User: The target is a SnoaL-like domain-containing protein from Streptomyces.

Target sequence: MNGTSASTAFPAEAPSSRDLVEVVLGDCSAPDADAVFHLLGDHFDSDRGEAVPHGNEGPRPAAWTGNFLVEHAPAEVSGVALAGTVTADLQGCPVAVERLCRTLDAAFAVEKVGTVAGDQEVEVQLRLTNP

Starting antibody Fv: VH: QVELVQSGAEVKKPGESLKISCKGSGYTYKDPLVGWVRQAPGKGLEWMGEIDPYNSLTEYSPSFQGQVTISADKSISTAYLQWSSLKASDTAMYYCARSRLFDFGLLYWGQGTLVTVSS VL: DIALTQPASVSGSPGQSITISCTGTSSDFGGEIFYSWYQQHPGKAPKLMIYEDSKRASGVSNRFSGSKSGNTASLTISGLQAEDEADYYCSSQMFFPPDIVFGGGTKLTVL

A model of the two together, with the target as the first chain:
């Protein structure tokens, strides 16, 4: 398959890596993972483009991964319906992770399950449900 | 219309245990976090830690880790601050405060509970 | 460890403007430190006035404004009134760790 995408996953003059957040979705259906990634893609540039979450090529992926440039908190976020619960693991620099957390909190009912802080990055685990 | 009502003043001796309470009303799932703030007599404010009552996830200030226990009973909308063995230096006003998840501010405050620990 | 330095006291006359400064240190991550301001009258709980450097808490008069330049946050009170006489605390926070640090407080006297 040729990769003649009209745009790269990130701008040619991409901002610093401090805006990148790795998002791993798990414990959810593929449609719910797609719904969350679609919502994030509406607000942030990502390496997923328009692709549906087809992370692992196995029979049923346990997790879906995407990277997002979280340069600003969105002014307006519309929710999207989920069929069940989604676990989201967010990893990146603290400010970028905070912006993404606030974005998800505007769209979903959010529960913070855990936080792990490293030298330069944080990892936050959230549980997303319908509000 | 969020309201936080704390338990009454306490007078204790060193070595005694104590559990004070903060009962909330008028809040939603958007205001889940309950924090505790200490103010020693004539001194400034100190953040002690916070809890999310819905999953009991608790964060402590490094200065208070292991010094107190923060807990909650969501069935009665109440958070607690507890000491196993009080010291005279625990004499202070203790406030509970409530905030939104991912908020950089303590928006709603209880009236305070004065704890006096003396021989 | 972030240490916040405020003046011990400041004074002003009714109708004037005053500014209270709060100086901290930069984050190890190079990330942003967010400042809040609390007003506390004697015998009362603190009241959040400003959060995230310059956002006014709901119900707070527009006479109160916050700003940040470098590692210094400022609370400005315009049109000073007698009821503004209180203790004012700055605080700082990063998203991670969640530890909140308070300054030592500034006593505002309205003369």
């Amino acid at each position: 398959m040729n990769g003649t995408s009209a745009s790269t996953a990130f701008p040619a003059e991409a901002p610093s890596s401090r805006d990148l957040v790795e998002v791993v979705l798990g414990d959810c259906s593929a449609p719910d993972a797609d719904a969350v990634f679609h919502l994030l893609g509406d607000h942030f540039d990502s390496d997923r483009g328009e692709a549906v979450p087809h992370g692992n090529e196995g029979p049923r992926p346990a997790a879906w991964t995407g990277n997002f440039l979280v340069e600003h908190a969105p002014a307006e976020v519309s929710g999207v319906a989920l069929a069940g619960t989604v676990t989201a693991d967010l990893q990146g620099c603290p400010v970028a992770v905070e912006r993404l957390c606030r974005t998800l909190d505007a769209a979903f009912a959010v529960e913070k399950v855990g936080t792990v802080a490293g030298d330069q990055e944080v990892e936050v685990q959230l549980r997303l449900t319908n509000p | 219309q969020v309201e936080l009502v704390q338990s009454g003043a306490e007078v204790k001796k060193p070595g005694e245990s104590l559990k004070i309470s903060c009962k909330g009303s008028g809040y939603t799932y958007k205001d889940p976090l309950v924090g505790w703030v200490r103010q020693a007599p004539g001194k400034g404010l100190e953040w002690m830690g916070e809890i999310d009552p819905y999953n009991s996830l608790t964060e402590y200030s490094p200065s208070f880790q292991g010094q107190v226990t923060i807990s909650a009973d969501k069935s009665i909308s109440t958070a607690y601050l507890q000491w196993s063995s009080l010291k005279a230096s625990d004499t202070a006003m203790y406030y509970c405060a409530r905030s939104r998840l991912f908020d950089f501010g303590l928006l709603y405050w209880g009236q305070g509970t004065l704890v006096t620990v003396s021989s | 460890d972030i240490a916040l330095t405020q003046p011990a006291s400041v004074s002003g006359s009714p109708g004037q403007s005053i500014t209270i400064s709060c100086t901290g240190t930069s984050s190890d991550f190079g990330g942003e430190i967010f400042y809040s301001w609390y007003q506390q009258h004697p015998g009362k709980a603190p009241k959040l006035m400003i959060y995230e450097d310059s956002k006014r808490a709901s119900g707070v008069s527009n006479r109160f404004s916050g700003s940040k330049s470098g590692n210094t946050a400022s609370l400005t009170i315009s049109g000073l009134q007698a009821e503004d006489e209180a203790d004012y605390y700055c605080s700082s926070q990063m998203f991670f760790p969640p530890d909140i640090v308070f300054g030592g407080g500034t006593k505002l006297t309205v003369l």

Reply: Every structure and binding outcome here comes from computational prediction, not measurement.

User: Numbering each chain sequentially and leaving target residues unprefixed, what does L:E52N do?

Reply: It ranks worse than the start, which remains the running best. The replacement removes a negative charge from CDR-L2, but neither design is placed reliably on the target, so contacts cannot explain the drop.

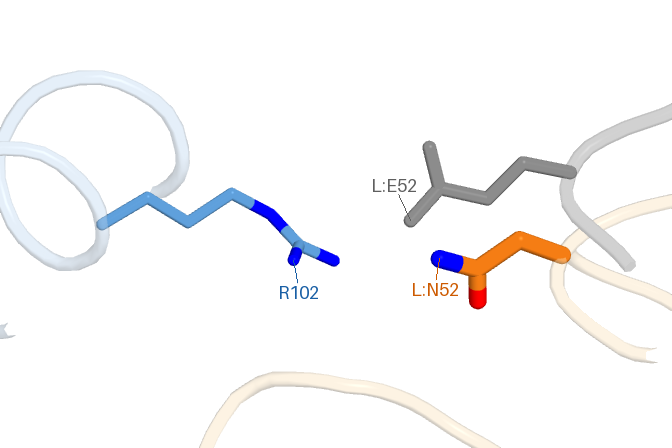
L:E52N near target Arg102, with the old side chain gray, the new one orange and the target blue. Here and below, any dashes link polar atoms that lie close in one sampled model; the text counts only contacts that most of the models share.

User: What about H:F104Q?

Reply: Predicted binding is reduced, so the start stays. An aromatic ring in CDR-H3 gives way to a polar amide. With the binding geometry uncertain both before and after, the cause is unclear.

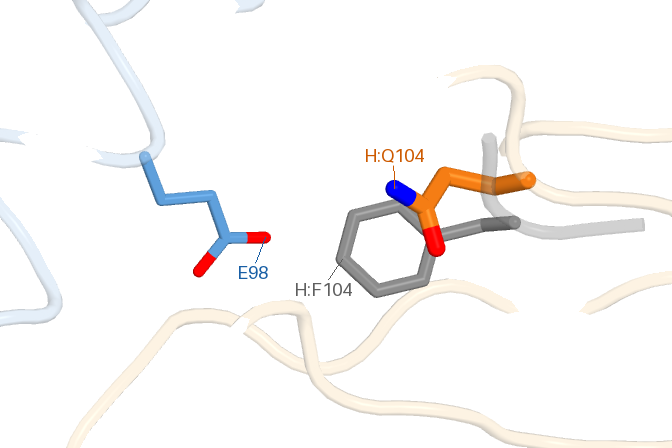
H:F104Q near target Glu98, with the old binder laid onto the new pose.

User: And L:P97I?

Reply: This mutant is predicted to bind better and becomes the running best. The complex now has a defined arrangement, although L:Ile97 in CDR-L3 makes no consistent contact with the target. Proline restricts the backbone, so removing it may help the loop position its neighbors L:Phe95 and L:Phe96.

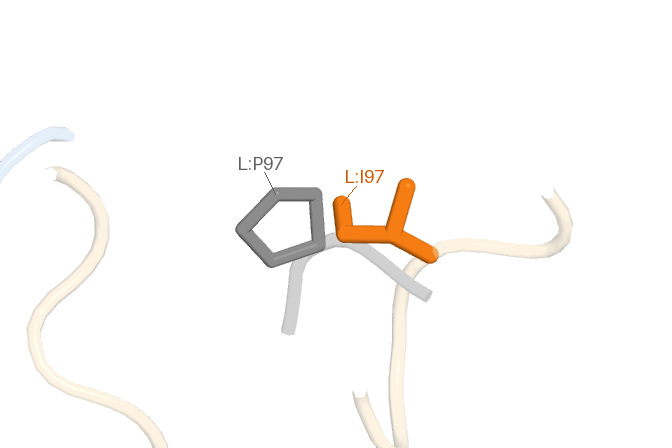
L:P97I, with no target residue close enough to be drawn.

User: How do H:F102Y, L:F95N and L:F96L fare together?

Reply: They rank far worse and are dropped. In the running best, H:Phe102 of CDR-H3 rests against Cys101, Asp105 and Val110. In CDR-L3, L:Phe95 lies along the helical residues Glu98, Cys101 and Arg102, while L:Phe96 reaches from helix (Pro94, Val97, Glu98) to strands (Thr115, Val122, Val124).

The mutant has no reliable placement. Adding a hydroxyl to one ring and removing the other two probably disrupts this packing, but the damage cannot be assigned to one replacement.

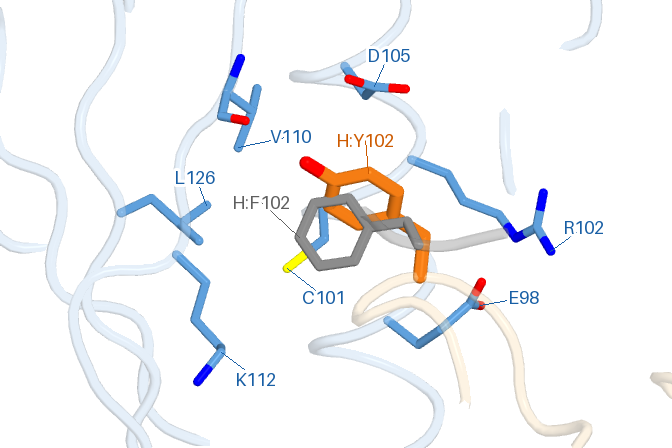
H:F102Y with target Glu98, Cys101, Arg102, Asp105, Val110, Lys112 and Leu126.

User: What happens with L:E52D?

Reply: Predicted binding is essentially unchanged, and L:Glu52 stays. Both glutamate and the shorter aspartate form a salt bridge with target Arg102, suggesting that this charge pairing tolerates some difference in reach.

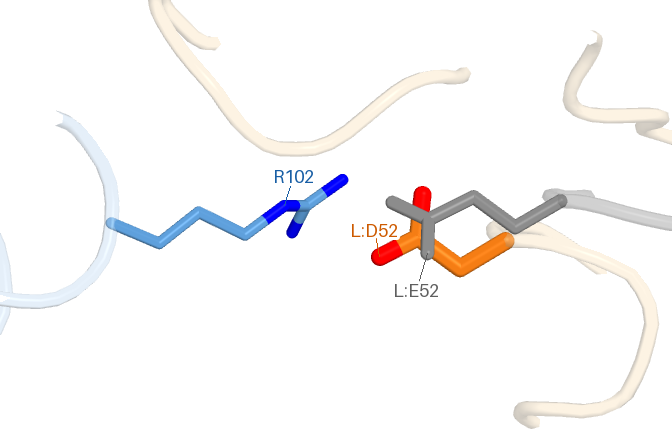
L:E52D beside target Arg102.

User: How about H:L101N?

Reply: By the model, this mutant is far less likely to bind, and it is set aside. H:Leu101 in CDR-H3 sits against the strand residues Val110 and Lys112, whereas with asparagine the binding geometry becomes uncertain. Though similar in size, a polar amide is probably a poor partner for valine and the hydrocarbon portion of lysine.

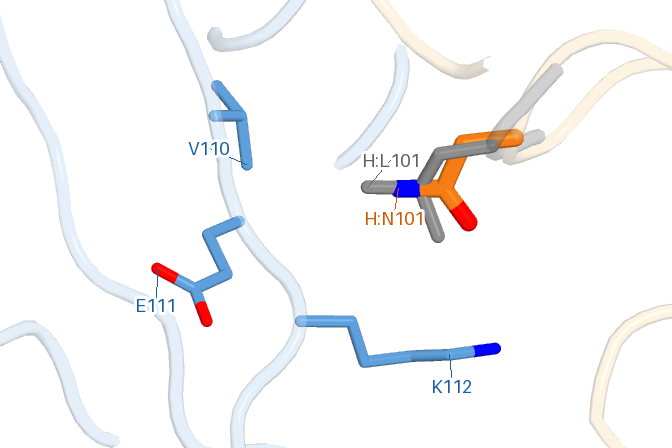
H:L101N with target Val110, Glu111 and Lys112.

User: What does L:F95V do?

Reply: It is computed to be strongly unfavorable, so phenylalanine stays. The ring covers Glu98, Cys101 and Arg102, and without it the model cannot place the antibody dependably. Valine is still hydrophobic, which suggests that this stretch of helix also calls for reach and a broad surface.

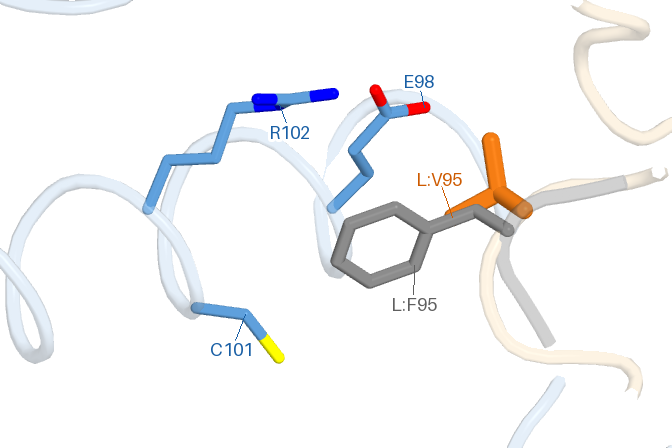
L:F95V laid onto the earlier design's pose, with target Glu98, Cys101 and Arg102.

User: And H:K30A?

Reply: The mutant ranks far worse and is not kept. H:Lys30 in CDR-H1 only grazes target Phe108, yet trimming it to a methyl group leaves the complex poorly defined. So slight a contact does not explain so large a loss.

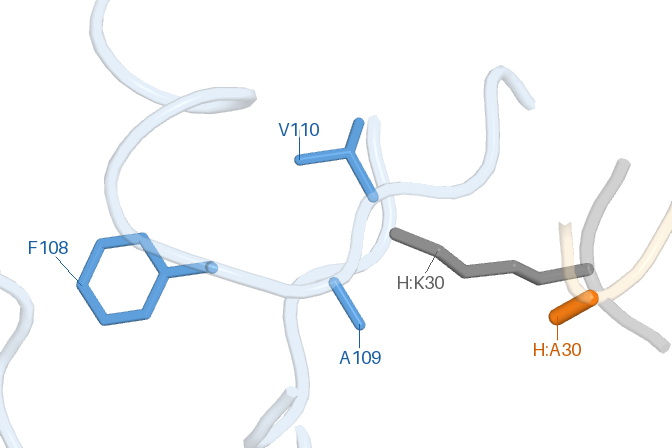
H:K30A laid onto the earlier design's pose, with target Phe108, Ala109 and Val110.

User: What is the result for L:F96E?

Reply: Predicted binding is sharply reduced, and the running best stands. L:Phe96 occupies a largely nonpolar patch that includes Pro94, Val97, Val122 and Val124, while the mutant has no trustworthy pose. Glutamate would have to shed water to sit there and would approach the like charge of Glu98, both plausible penalties.

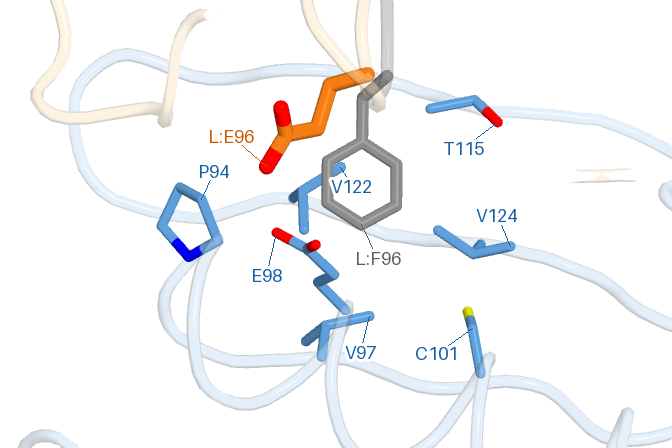
L:F96E laid onto the earlier design's pose, with target Pro94, Val97, Glu98, Cys101, Thr115, Val122 and Val124.

User: How does H:K30S compare with the running best?

Reply: It is predicted to bind far worse, so lysine remains. Like alanine, small polar serine leaves the antibody without a clear placement. Lysine's length or charge may matter indirectly, but its faint touch on Phe108 does not show how.

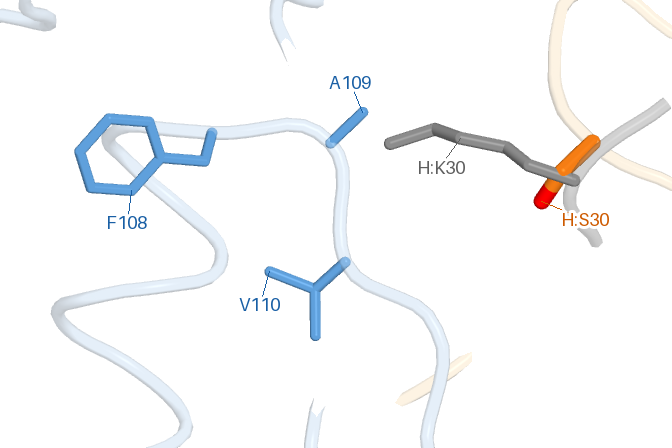
H:K30S laid onto the earlier design's pose, with target Phe108, Ala109 and Val110.

User: What about H:Y54R?

Reply: Predicted binding is greatly improved, making this the running best, with L:P97I retained. H:Tyr54 in CDR-H2 has no lasting target contact, whereas arginine hydrogen-bonds to the Val110 backbone and lies against Glu111. Its long, flexible side chain ends in hydrogen-bond donors, which probably suits this strand, and its positive charge may complement the glutamate.

Elsewhere, H:Asn55 gains a hydrogen bond to Glu111 and H:Tyr29 meets Pro131. The improvement comes despite L:Asp28 now sitting near the similarly charged Asp119.

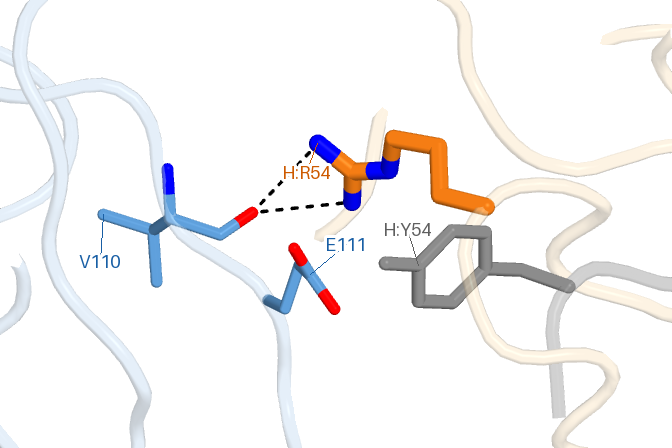
H:Y54R with target Val110 and Glu111.

User: What comes of combining H:N55R, H:L101W and L:G30H?

Reply: The combination is computed to be highly unfavorable and is discarded. Beforehand, H:Asn55 hydrogen-bonds to Glu111, H:Leu101 covers Val110, Glu111 and Lys112, and L:Gly30 in CDR-L1 shares a backbone-to-backbone hydrogen bond with Asp119. Afterward, no dependable arrangement emerges. Each replacement adds bulk at an existing contact, so crowding is plausible, though their effects cannot be separated.

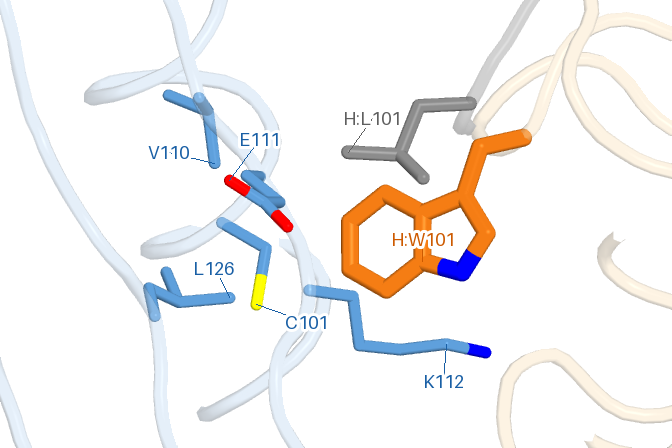
H:L101W with target Cys101, Val110, Glu111, Lys112 and Leu126.

User: And H:D103T with L:F29W and L:F34Y?

Reply: This mutant ranks better, and all three replacements join the running best. In CDR-L1, L:Phe29 touches only Pro94, while the larger tryptophan also reaches Asp119 and Val122. L:Tyr34 preserves phenylalanine's packing against Glu98 and adds a hydrogen bond to it, as a ring with a hydroxyl can. In CDR-H3, neither H:Asp103 nor H:Thr103 engages the target consistently.

H:Leu57 now meets Lys112, L:Phe96 touches Cys101, and L:Asp28 gains a backbone hydrogen bond with Gln120. L:Glu32 also no longer sits near the like charge of Glu98. The new aromatic contacts could explain the gain, but no replacement is tested alone.

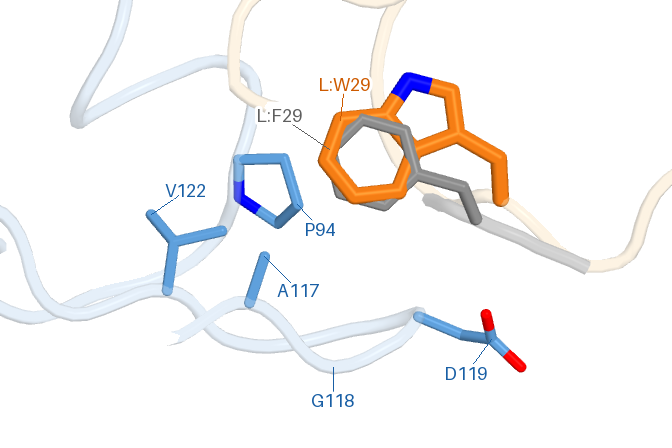
L:F29W with target Pro94, Ala117, Gly118, Asp119 and Val122.

User: What do H:Y29L, L:Y34L and L:F96V do together?

Reply: They make the antibody much less likely to bind, by the model, and none is kept. Three aromatic side chains become smaller aliphatic ones, and the pose shifts. H:Leu29 loses the tyrosine's contacts with Ala109 and Pro131. L:Leu34 rests against Arg102 instead of hydrogen-bonding to Glu98. L:Val96 makes a backbone hydrogen bond with Glu98 but retains only Pro94 and Val122 from the ring's broad packing.

Elsewhere, L:Trp29 reaches Val95 and L:Glu32 forms a salt bridge with Arg99, while H:Phe102 loses its backbone hydrogen bond with Arg102 and L:Asp28 leaves Asp119. The new contacts apparently fail to offset the losses, though no single replacement can be blamed.

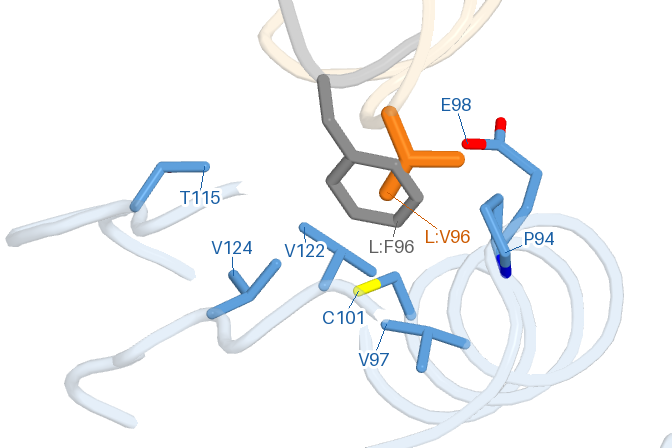
L:F96V with target Pro94, Val97, Glu98, Cys101, Thr115, Val122 and Val124.

User: How does L:Y34R fare?

Reply: It is predicted to bind worse, so tyrosine stays. Arginine trades the ring's packing and hydrogen bond with Glu98 for a salt bridge to that residue, but also brings positive charge close to target Arg102. Repulsion and lost packing may outweigh the new pairing.

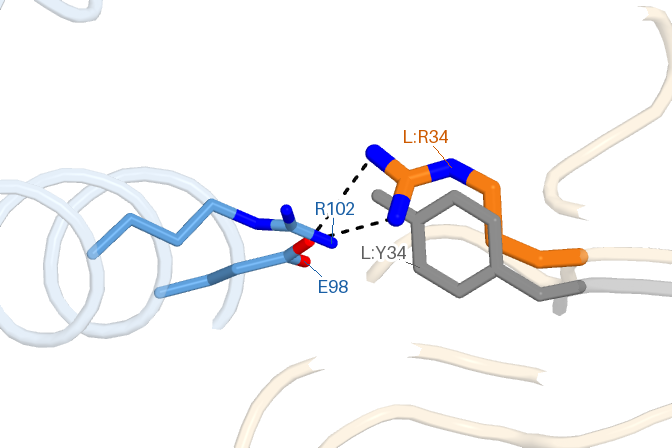
L:Y34R with target Glu98 and Arg102.

User: Which design is best overall?

Reply: The one carrying H:Y54R, H:D103T, L:F29W, L:F34Y and L:P97I. It ranks far better than the start, and its interface is predicted with confidence.

Its sequence is: VH: QVELVQSGAEVKKPGESLKISCKGSGYTYKDPLVGWVRQAPGKGLEWMGEIDPRNSLTEYSPSFQGQVTISADKSISTAYLQWSSLKASDTAMYYCARSRLFTFGLLYWGQGTLVTVSS VL: DIALTQPASVSGSPGQSITISCTGTSSDWGGEIYYSWYQQHPGKAPKLMIYEDSKRASGVSNRFSGSKSGNTASLTISGLQAEDEADYYCSSQMFFIPDIVFGGGTKLTVL

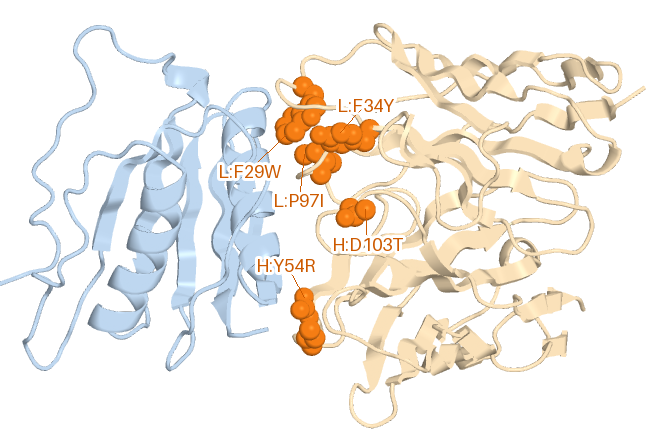
The whole final complex, with the target pale blue, the binder pale orange and side chains that differ from the start as orange spheres.

User: What does this target want from a binder?

Reply: The predictions favor a hydrophobic core across the target's helix and neighboring strands. L:Phe95 covers the helix, L:Phe96 and H:Phe102 span helix and strand residues, and the medium-sized H:Leu101 lies along Val110 to Lys112.

Around that core, they favor well-placed polar groups: H:Arg54 at the Val110 backbone, H:Asn55 at Glu111, and an acid such as L:Glu52 facing Arg102. The best design also sets L:Tyr34 against Glu98, L:Trp29 and L:Gly30 against the Asp119 loop, and H:Tyr29 against Ala109 and Pro131, although their separate contributions are less certain. H:Lys30 and L:Ile97 are preferred despite little or no direct contact.

The predictions argue against smaller or more polar side chains in the core, shortening H:Lys30, and placing positive charge beside target Arg102. They also disfavor enlarging H:Asn55, H:Leu101 and L:Gly30 together.